Mutating a nanobody against a SinR family protein

The target is a SinR family protein: MAVYSISYDLNKEGQNYKDLIAEIKSFNGYCKVMDSYWFVSSNNDAQIVYSKLAKHIDKNDRLLVMQTSSNRQGWLDKDVWEWLNKHEIKSVV

The starting nanobody, numbered sequentially along its chain, is: QLQLVESGGGLVQAGGSMRLSCAASRNIDDYLMGWHRQAPGKQRELVAKITDVATNYADSVKGRFTISRDNTKNTVYLQMNSLKVEDTAVYYCAAEPLEGFPDYWGQGTQVTVSS

Backbone model:
């Protein structure tokens, strides 16, 4: 299972925003990081994760899905760091 | 405050089927609805969840269980087929708002699968 960052730039008015949030929350795990930036956990690759979310945006919106790595640094609430650590894939033993 | 009332639990033989219902006291459109279960001596685990746009299932129940919702009746269902003894647990309905706080839980309904 991998962790993906989800970032978007969209018109927050109307049903498209609500449907996007509902889709994000349908993943195995999710974590809100900031207003338009989330982490999700999924067994699918980035293309499939993107395709699920892209149903809810239009041609003027922006959406990025990118797999996270351990090479990261930031200033965030402790609960976000704990979520990341719990959902990281461990490939050894 | 949102109230959730589960029904439909009971005793069933392995290989059998059962349908659980969760009636909500008001509109559920803005909630992620879900079924969780807790077997004796185990931690509570997610079984299935549903929004207006997607569903998700625990691996242990995929292909056997189906979650659905009827927003006009404020009700969520869990159809459980091909039941196994391992499915024996208390099943809880839960509602998580898409935004904000708090989460709501039902009282639970016992499902017992006998061999």
């Amino acid at each position: 299972m991998a962790v993906y960052s989800i970032s978007y730039d969209l018109n927050k008015e109307g049903q498209n925003y609500k449907d996007l949030i509902a889709e994000i929350k349908s993943f195995n795990g999710y974590c809100k990081v900031m207003d338009s930036y989330w982490f999700v956990s999924s067994n699918n690759d980035a293309q499939i994760v993107y395709s699920k979310l892209a149903k809810h945006i239009d041609k003027n919106d922006r959406l990025l899905v990118m797999q996270t790595s351990s090479n990261r640094q930031g200033w965030l609430d402790k609960d976000v760091w704990e979520w990341l650590n719990k959902h990281e894939i461990k490939s050894v033993v | 405050q949102l109230q959730l009332v589960e029904s439909g639990g009971g005793l069933v033989q392995a290989g059998g089927s059962m349908r659980l219902s969760c009636a909500a006291s008001r509109n559920i459109d803005d909630y992620l609805m879900g079924w969780h279960r807790q077997a004796p001596g185990k931690q509570r685990e997610l079984v299935a969840k549903i929004t207006d746009v997607a569903t998700n299932y625990a691996d242990s129940v995929k292909g056997r269980f189906t979650i659905s919702r009827d927003n006009t009746k404020n009700t969520v269902y869990l159809q459980m087929n091909s039941l196994k003894v391992e499915d024996t647990a208390v099943y809880y309905c839960a509602a998580e708002p898409l935004e904000g706080f708090p989460d709501y839980w039902g009282q639970g309904t016992q499902v017992t699968v006998s061999s």

Every structure and every effect on binding described here is a computer prediction rather than a measurement.

Does L98->I in CDR3 leave the nanobody binding better or worse than the starting design? Prediction: worse. The leucine rests against target K18 and A22 while its backbone hydrogen bonds to target K25. With isoleucine, the complex has no reliable arrangement. Both residues are hydrophobic and equal in size, so branching next to the backbone may be awkward in this version of the loop.

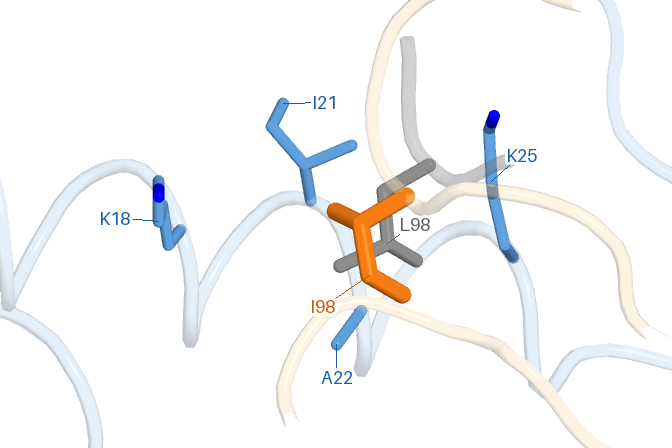
L98->I near target K18, I21, A22 and K25, with the old side chain gray, the new one orange and target residues blue. These views use one predicted model apiece and draw its polar contacts as dashes; some don't hold up in repeat predictions, and the text doesn't count them.

Is E99->D, also in CDR3, a better binder, a worse binder or equivalent? Prediction: about equivalent. Glutamate lies against target Y17, whereas the shorter aspartate keeps the charge but only grazes target K25. The Y17 contact therefore seems to add little. The starting design stays in place.

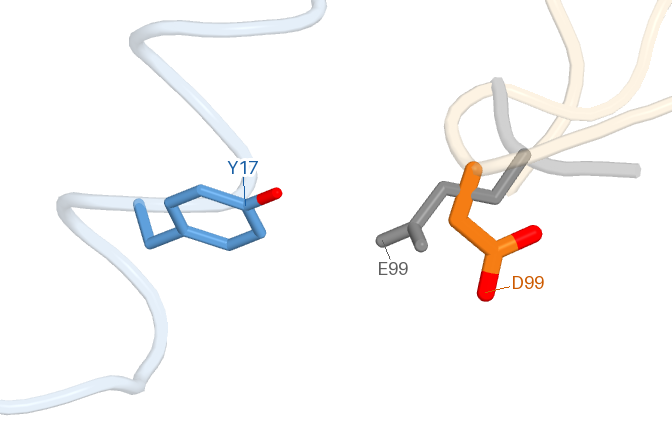
E99->D beside target Y17.

Should we expect A54->G in CDR2, with P97->E and E99->D in CDR3, to keep, gain or lose binding? Prediction: likely to lose binding. Binder A54 only brushes target E23 and S26, but the backbone of P97 hydrogen bonds to target K25. The mutant's placement is uncertain. Since E99->D alone is neutral, extra flexibility from adding glycine or removing proline is a plausible cause.

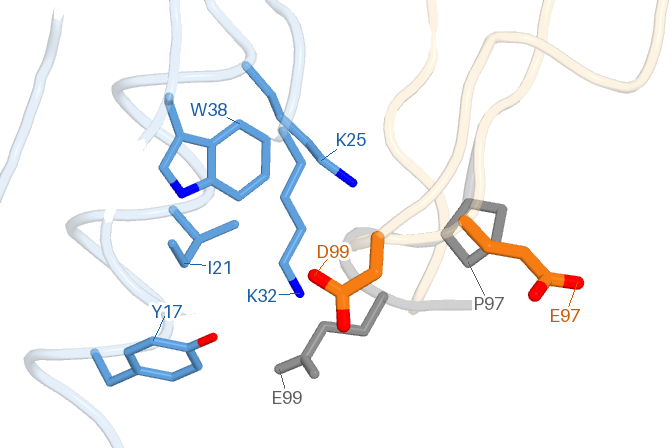
E99->D and P97->E with target Y17, I21, K25, K32 and W38.

Is the mutant with N56->P, E96->Y and L98->T better, worse or the same as the best design so far? Prediction: far worse. In CDR2, binder N56 hydrogen bonds to target N28 and the S26 backbone. In CDR3, E96 forms a salt bridge with target K25 and a hydrogen bond with Y30. The mutations remove that amide and that charge and shrink the hydrophobic side chain at 98. No dependable complex emerges, and any of the three could be responsible.

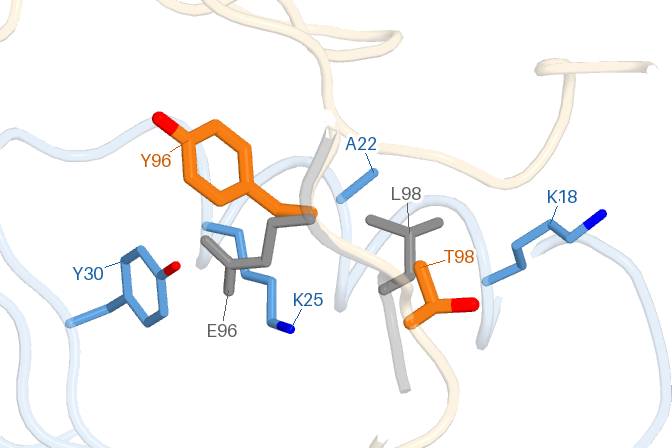
L98->T and E96->Y overlaid on the earlier design's pose, with target K18, A22, K25 and Y30.

What is the expected effect of F101->I on binding? Prediction: greatly diminished binding. This CDR3 phenylalanine has no consistent target contact in the starting design, and the mutant cannot be placed with confidence, so the contacts do not explain the loss. The aromatic ring may help shape the loop.

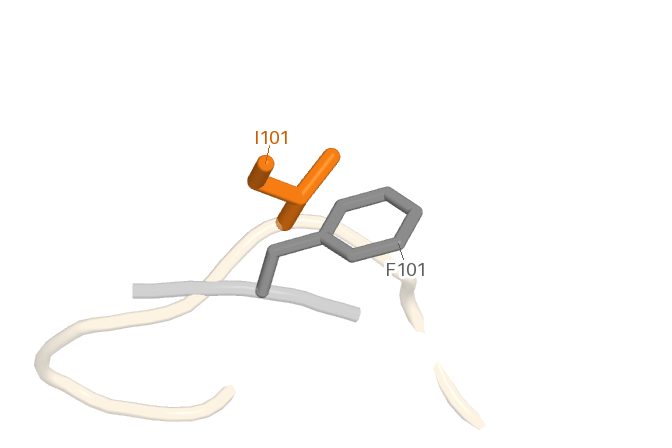
F101->I overlaid on the earlier design's pose, with no target residue close enough to draw.

Do T51->N, N56->G and E96->D leave the nanobody binding the target better or worse? Prediction: far worse. Binder T51, in CDR2, sits against target A22, and asparagine makes that spot more polar. Glycine removes the hydrogen-bonding side chain at 56, and aspartate shortens the acid that reaches target K25. Each is a possible cost, but the binding geometry is uncertain and their effects cannot be separated.

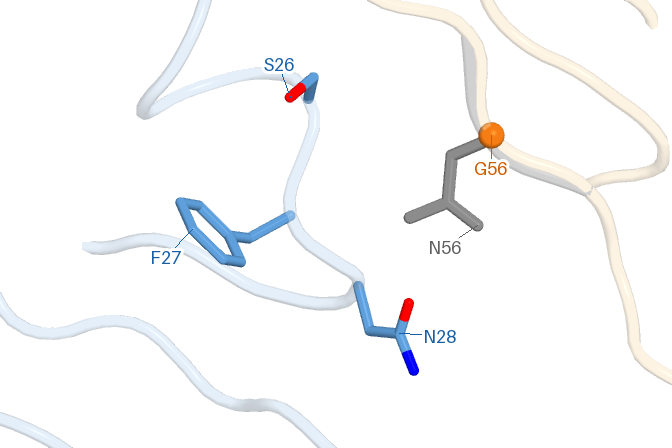
N56->G overlaid on the earlier design's pose, with target S26, F27 and N28.

Take E96->V alone: better binder, worse binder or equivalent? Prediction: worse binder. Valine can make neither glutamate's salt bridge to target K25 nor its hydrogen bond to target Y30, and the nanobody has no convincing position on the target. This single change suggests that the acidic group is useful here.

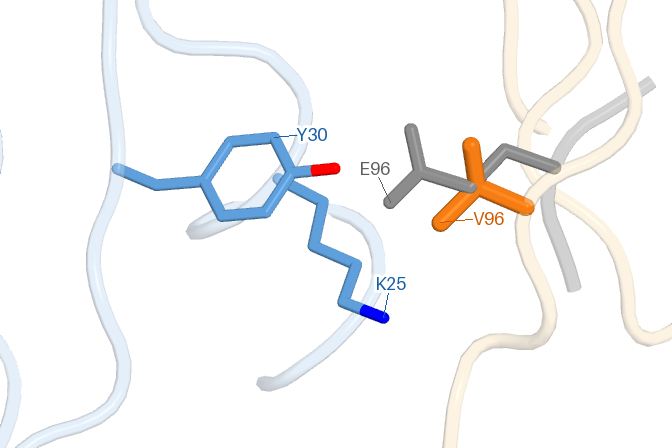
E96->V beside target K25 and Y30.

Is the combination of T55->S, E99->D and D103->L likely to keep, gain or lose binding? Prediction: likely to gain binding, and it becomes the best design so far. Binder positions 55 in CDR2 and 103 in CDR3 have no lasting target contact before or after, and D99 only skims target K25. Elsewhere, binder T51 gains a hydrogen bond to target S26, and binder L32 in CDR1 moves its packing from target K25 to Y30. The benefit may come from a subtle reseating of the loops, with no single mutation clearly responsible.

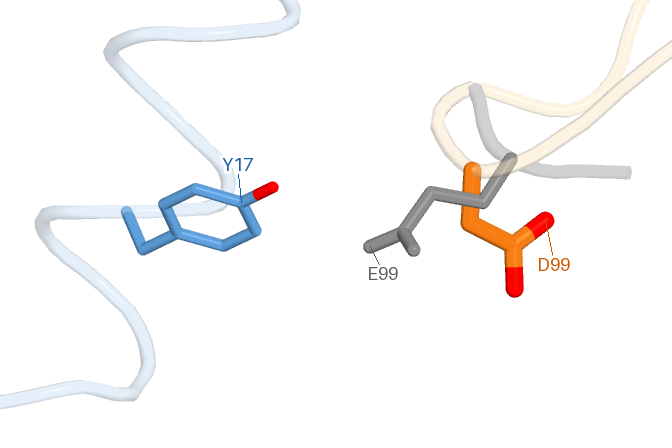
E99->D with target Y17.

Is T51->I better, worse or the same as this new design? Prediction: far worse. The threonine now both touches target A22 and hydrogen bonds to target S26. Isoleucine lacks the hydroxyl and adds bulk, and the mutant has no trustworthy fit. A small polar side chain seems to suit this close approach to the target helix.

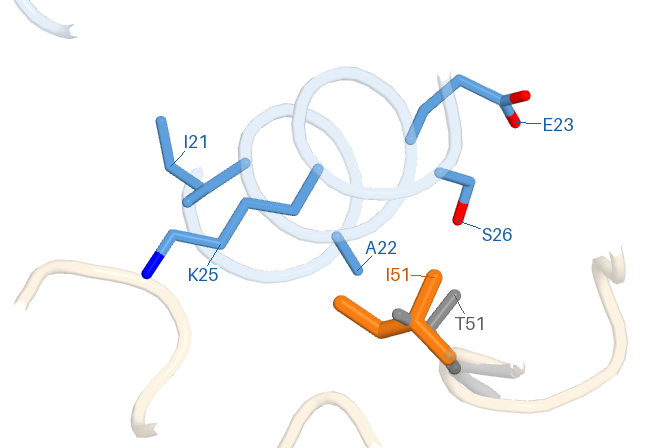
T51->I overlaid on the earlier design's pose, with target I21, A22, E23, K25 and S26.

What should V53->T together with L98->W do to binding? Prediction: diminish it sharply. Binder V53, in CDR2, nestles among target D19, A22, E23 and H56, while binder L98 also meets A22. Threonine puts a hydroxyl in place of a methyl group, and tryptophan needs much more room than leucine. Either could spoil the packing around A22, though the modelled complex is too uncertain to show how.

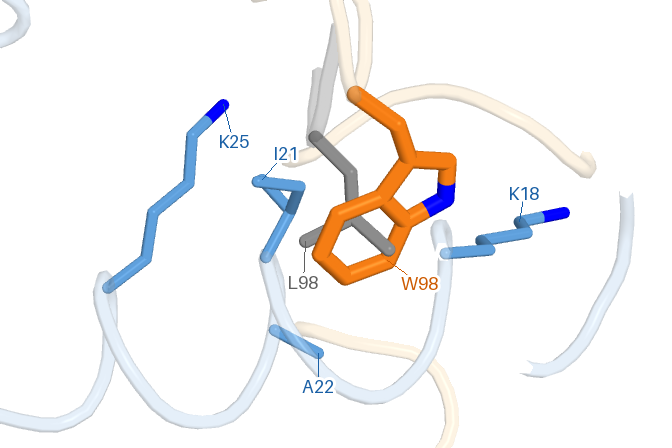
L98->W near target K18, I21, A22 and K25.

Does D52->N in CDR2 leave the nanobody binding the target better or worse than the best design so far? Prediction: better, and the mutation is carried forward. Neither residue holds a steady contact with the target, but binder D30 in CDR1 now packs against target K18 in addition to their salt bridge. Asparagine keeps roughly the same shape without the negative charge, which may ease repulsion from target D19 and E23, the acids beside neighboring binder V53.

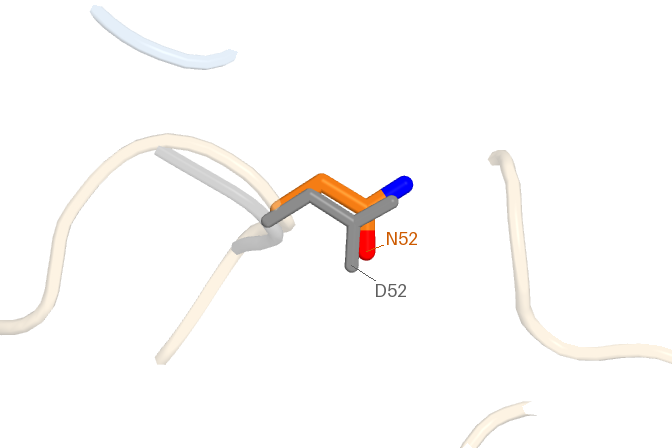
D52->N, with no target residue close enough to draw.

Consider D30->Y, V53->F and F101->V together: better binder, worse binder or equivalent? Prediction: a much worse binder. Tyrosine at binder position 30 cannot keep the salt bridge to target K18, and phenylalanine may crowd valine's site. In the best design so far, binder F101 now lies against target Y30, K32 and W38, a patch that valine would struggle to cover. With no reliable structure for the mutant, all three remain suspects.

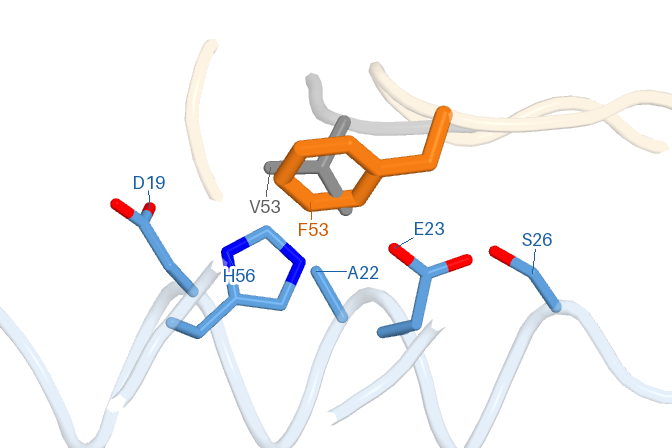
V53->F among target D19, A22, E23, S26 and H56.

Would A54->H, N56->H and L98->Y keep, gain or lose binding? Prediction: likely to lose a great deal. All three enlarge binder side chains along the target helix, where A54 lightly touches target E23 and S26, N56 bonds to the S26 backbone and L98 leans on A22. Three new rings may be too much for this space, although the mutant's orientation is unresolved.

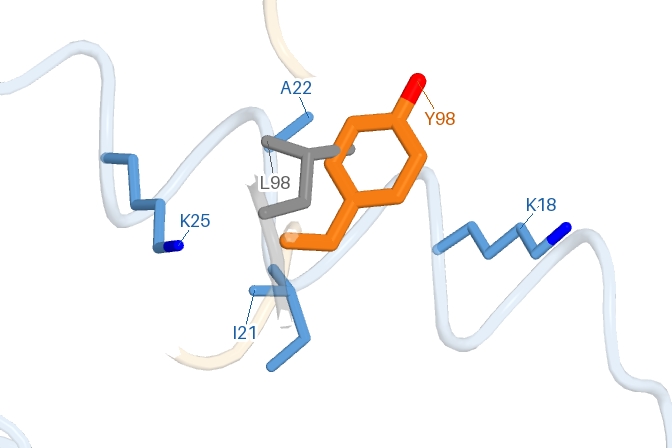
L98->Y near target K18, I21, A22 and K25.

Is G100->S with P102->L better, worse or the same as the best design so far? Prediction: better, and both CDR3 mutations are kept. Serine preserves glycine's backbone hydrogen bond to target K25, and position 102 has no stable target contact either way. These contacts leave the gain unexplained. Replacing a flexible glycine and a rigid proline on either side of binder F101 may favor a more suitable loop shape.

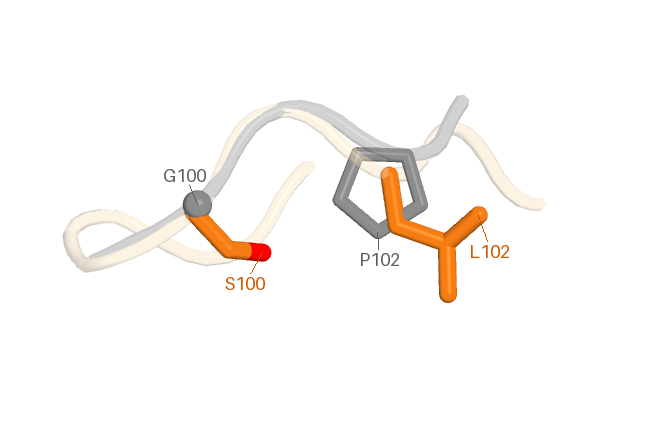
G100->S and P102->L, with no target residue close enough to draw.

What effect should we expect from A54->G, P97->E and F101->I? Prediction: much weaker binding. Binder G54 still grazes target S26, and E97 retains the backbone hydrogen bond to target K25. The clearest change is at 101, where isoleucine loses the ring's packing against target K25, Y30, K32 and W38. That loss probably matters, but removing the proline could contribute too.

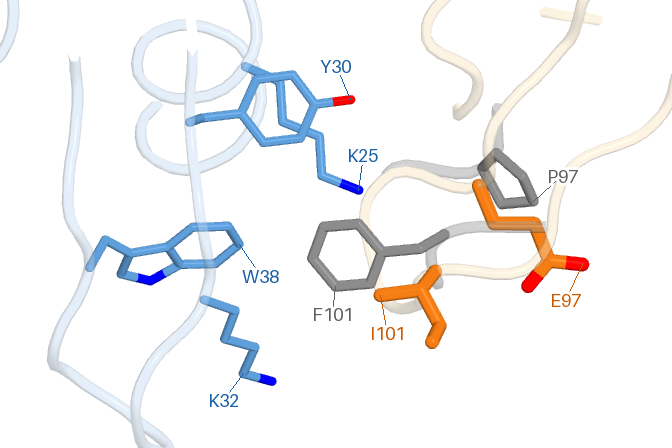
F101->I and P97->E with target K25, Y30, K32 and W38.

Does V53->K leave the nanobody binding better or worse? Prediction: far worse. Lysine forms a salt bridge with target D19 and still touches A22 and H56, but loses valine's contact with target E23. Confining a long, charged side chain in a site suited to a compact hydrophobic one probably costs more than the salt bridge returns.

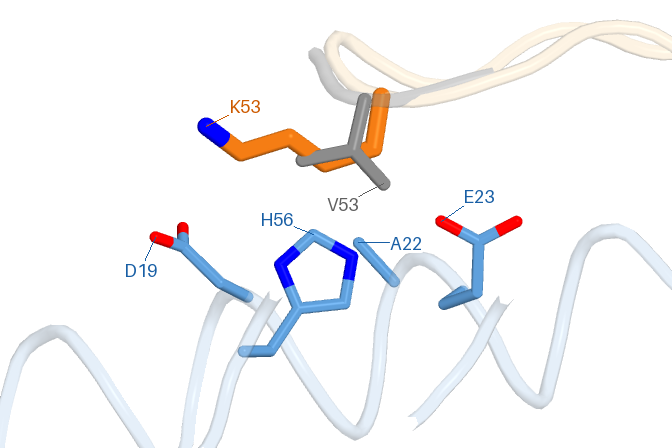
V53->K among target D19, A22, E23 and H56.

Do D99->E and F101->V make a better binder, a worse binder or an equivalent one? Prediction: worse binder. Either acid at 99 makes only glancing contact with target K25, while valine gives up the phenylalanine's packing on target K25, Y30, K32 and W38. Swapping the acids is neutral in the starting design, so the missing ring is the likelier cause, though it is not isolated here.

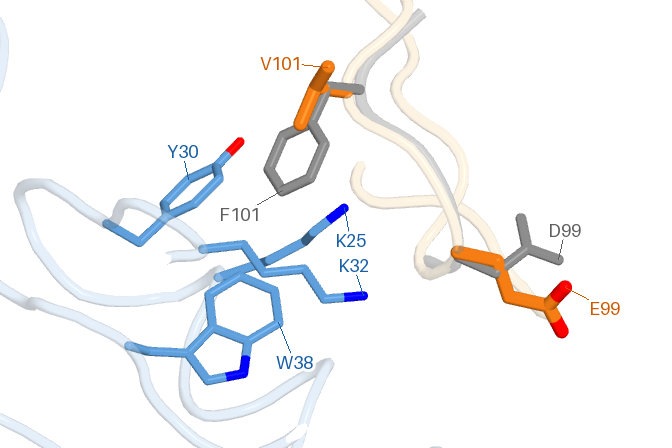
F101->V and D99->E with target K25, Y30, K32 and W38.

Is P97->D expected to keep, gain or lose binding? Prediction: likely to lose heavily. The backbone hydrogen bond to target K25 survives, so that contact does not account for the drop. Proline may brace CDR3, or another acid beside binder E96 may be unfavorable. Both ideas fit the poorer results of the mutants containing P97->E.

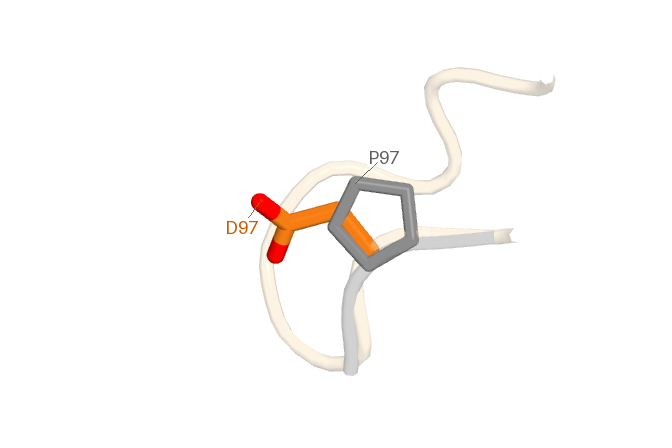
P97->D, with no target residue close enough to draw.

Is L98->I better, worse or the same when made in the best design so far? Prediction: about the same, so leucine stays. Isoleucine keeps the contact with target A22 and the backbone bond to K25, and also reaches target K18 and I21 without apparent benefit. The same mutation harms the starting design, which suggests that the intervening changes make the interface more tolerant.

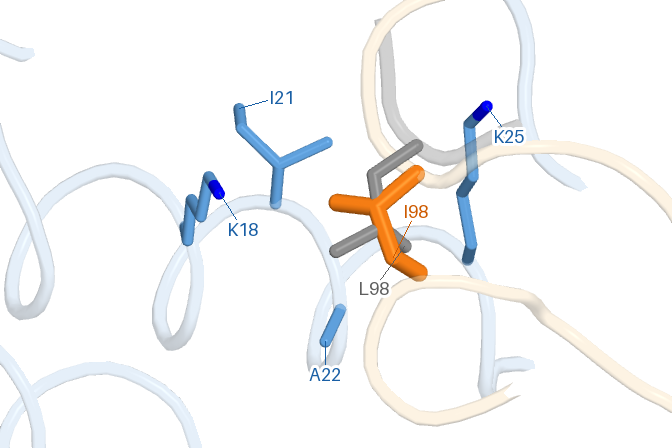
L98->I with target K18, I21, A22 and K25.

The best design overall carries D52->N, T55->S, E99->D, G100->S, P102->L and D103->L. It has a confidently modelled interface and is predicted to bind far better than the starting nanobody.

Its sequence is: QLQLVESGGGLVQAGGSMRLSCAASRNIDDYLMGWHRQAPGKQRELVAKITNVASNYADSVKGRFTISRDNTKNTVYLQMNSLKVEDTAVYYCAAEPLDSFLLYWGQGTQVTVSS

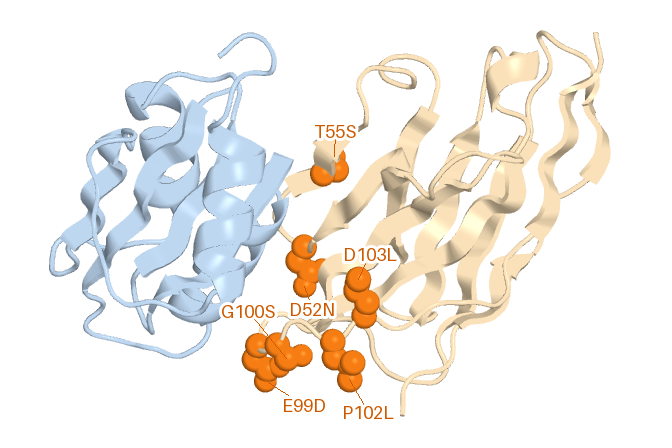
The whole final complex, with the target pale blue, the binder pale orange and side chains that differ from the start as orange spheres.

The predictions favor a binder whose CDR3 surrounds target K25. Binder E96 supplies the salt bridge and also bonds to target Y30, while the backbones of P97, L98 and S100 add hydrogen bonds to the lysine. Proline is preferred at 97, a leucine-sized hydrophobic residue at 98, and phenylalanine at 101 to cover target K25, Y30, K32 and W38.

Along the target helix, the favored binder residues are compact: T51 with its hydroxyl for target S26, and hydrophobic V53 against target D19, A22, E23 and H56. Binder N56 hydrogen bonds to target S26 and N28, and binder D30 pairs with target K18. Binder K49 bonds to the backbone of target K25 and F27, and binder L32 rests on target Y30, though neither is tested by mutation.

The predictions argue against removing the acid at 96 or the ring at 101, and against isoleucine at 51, lysine at 53 or an acid at 97. Large rings facing the helix also fare poorly, though they appear only in combinations. The predicted gains all come from keeping the main contact side chains and changing nearby loop residues, whose side chains scarcely meet the target.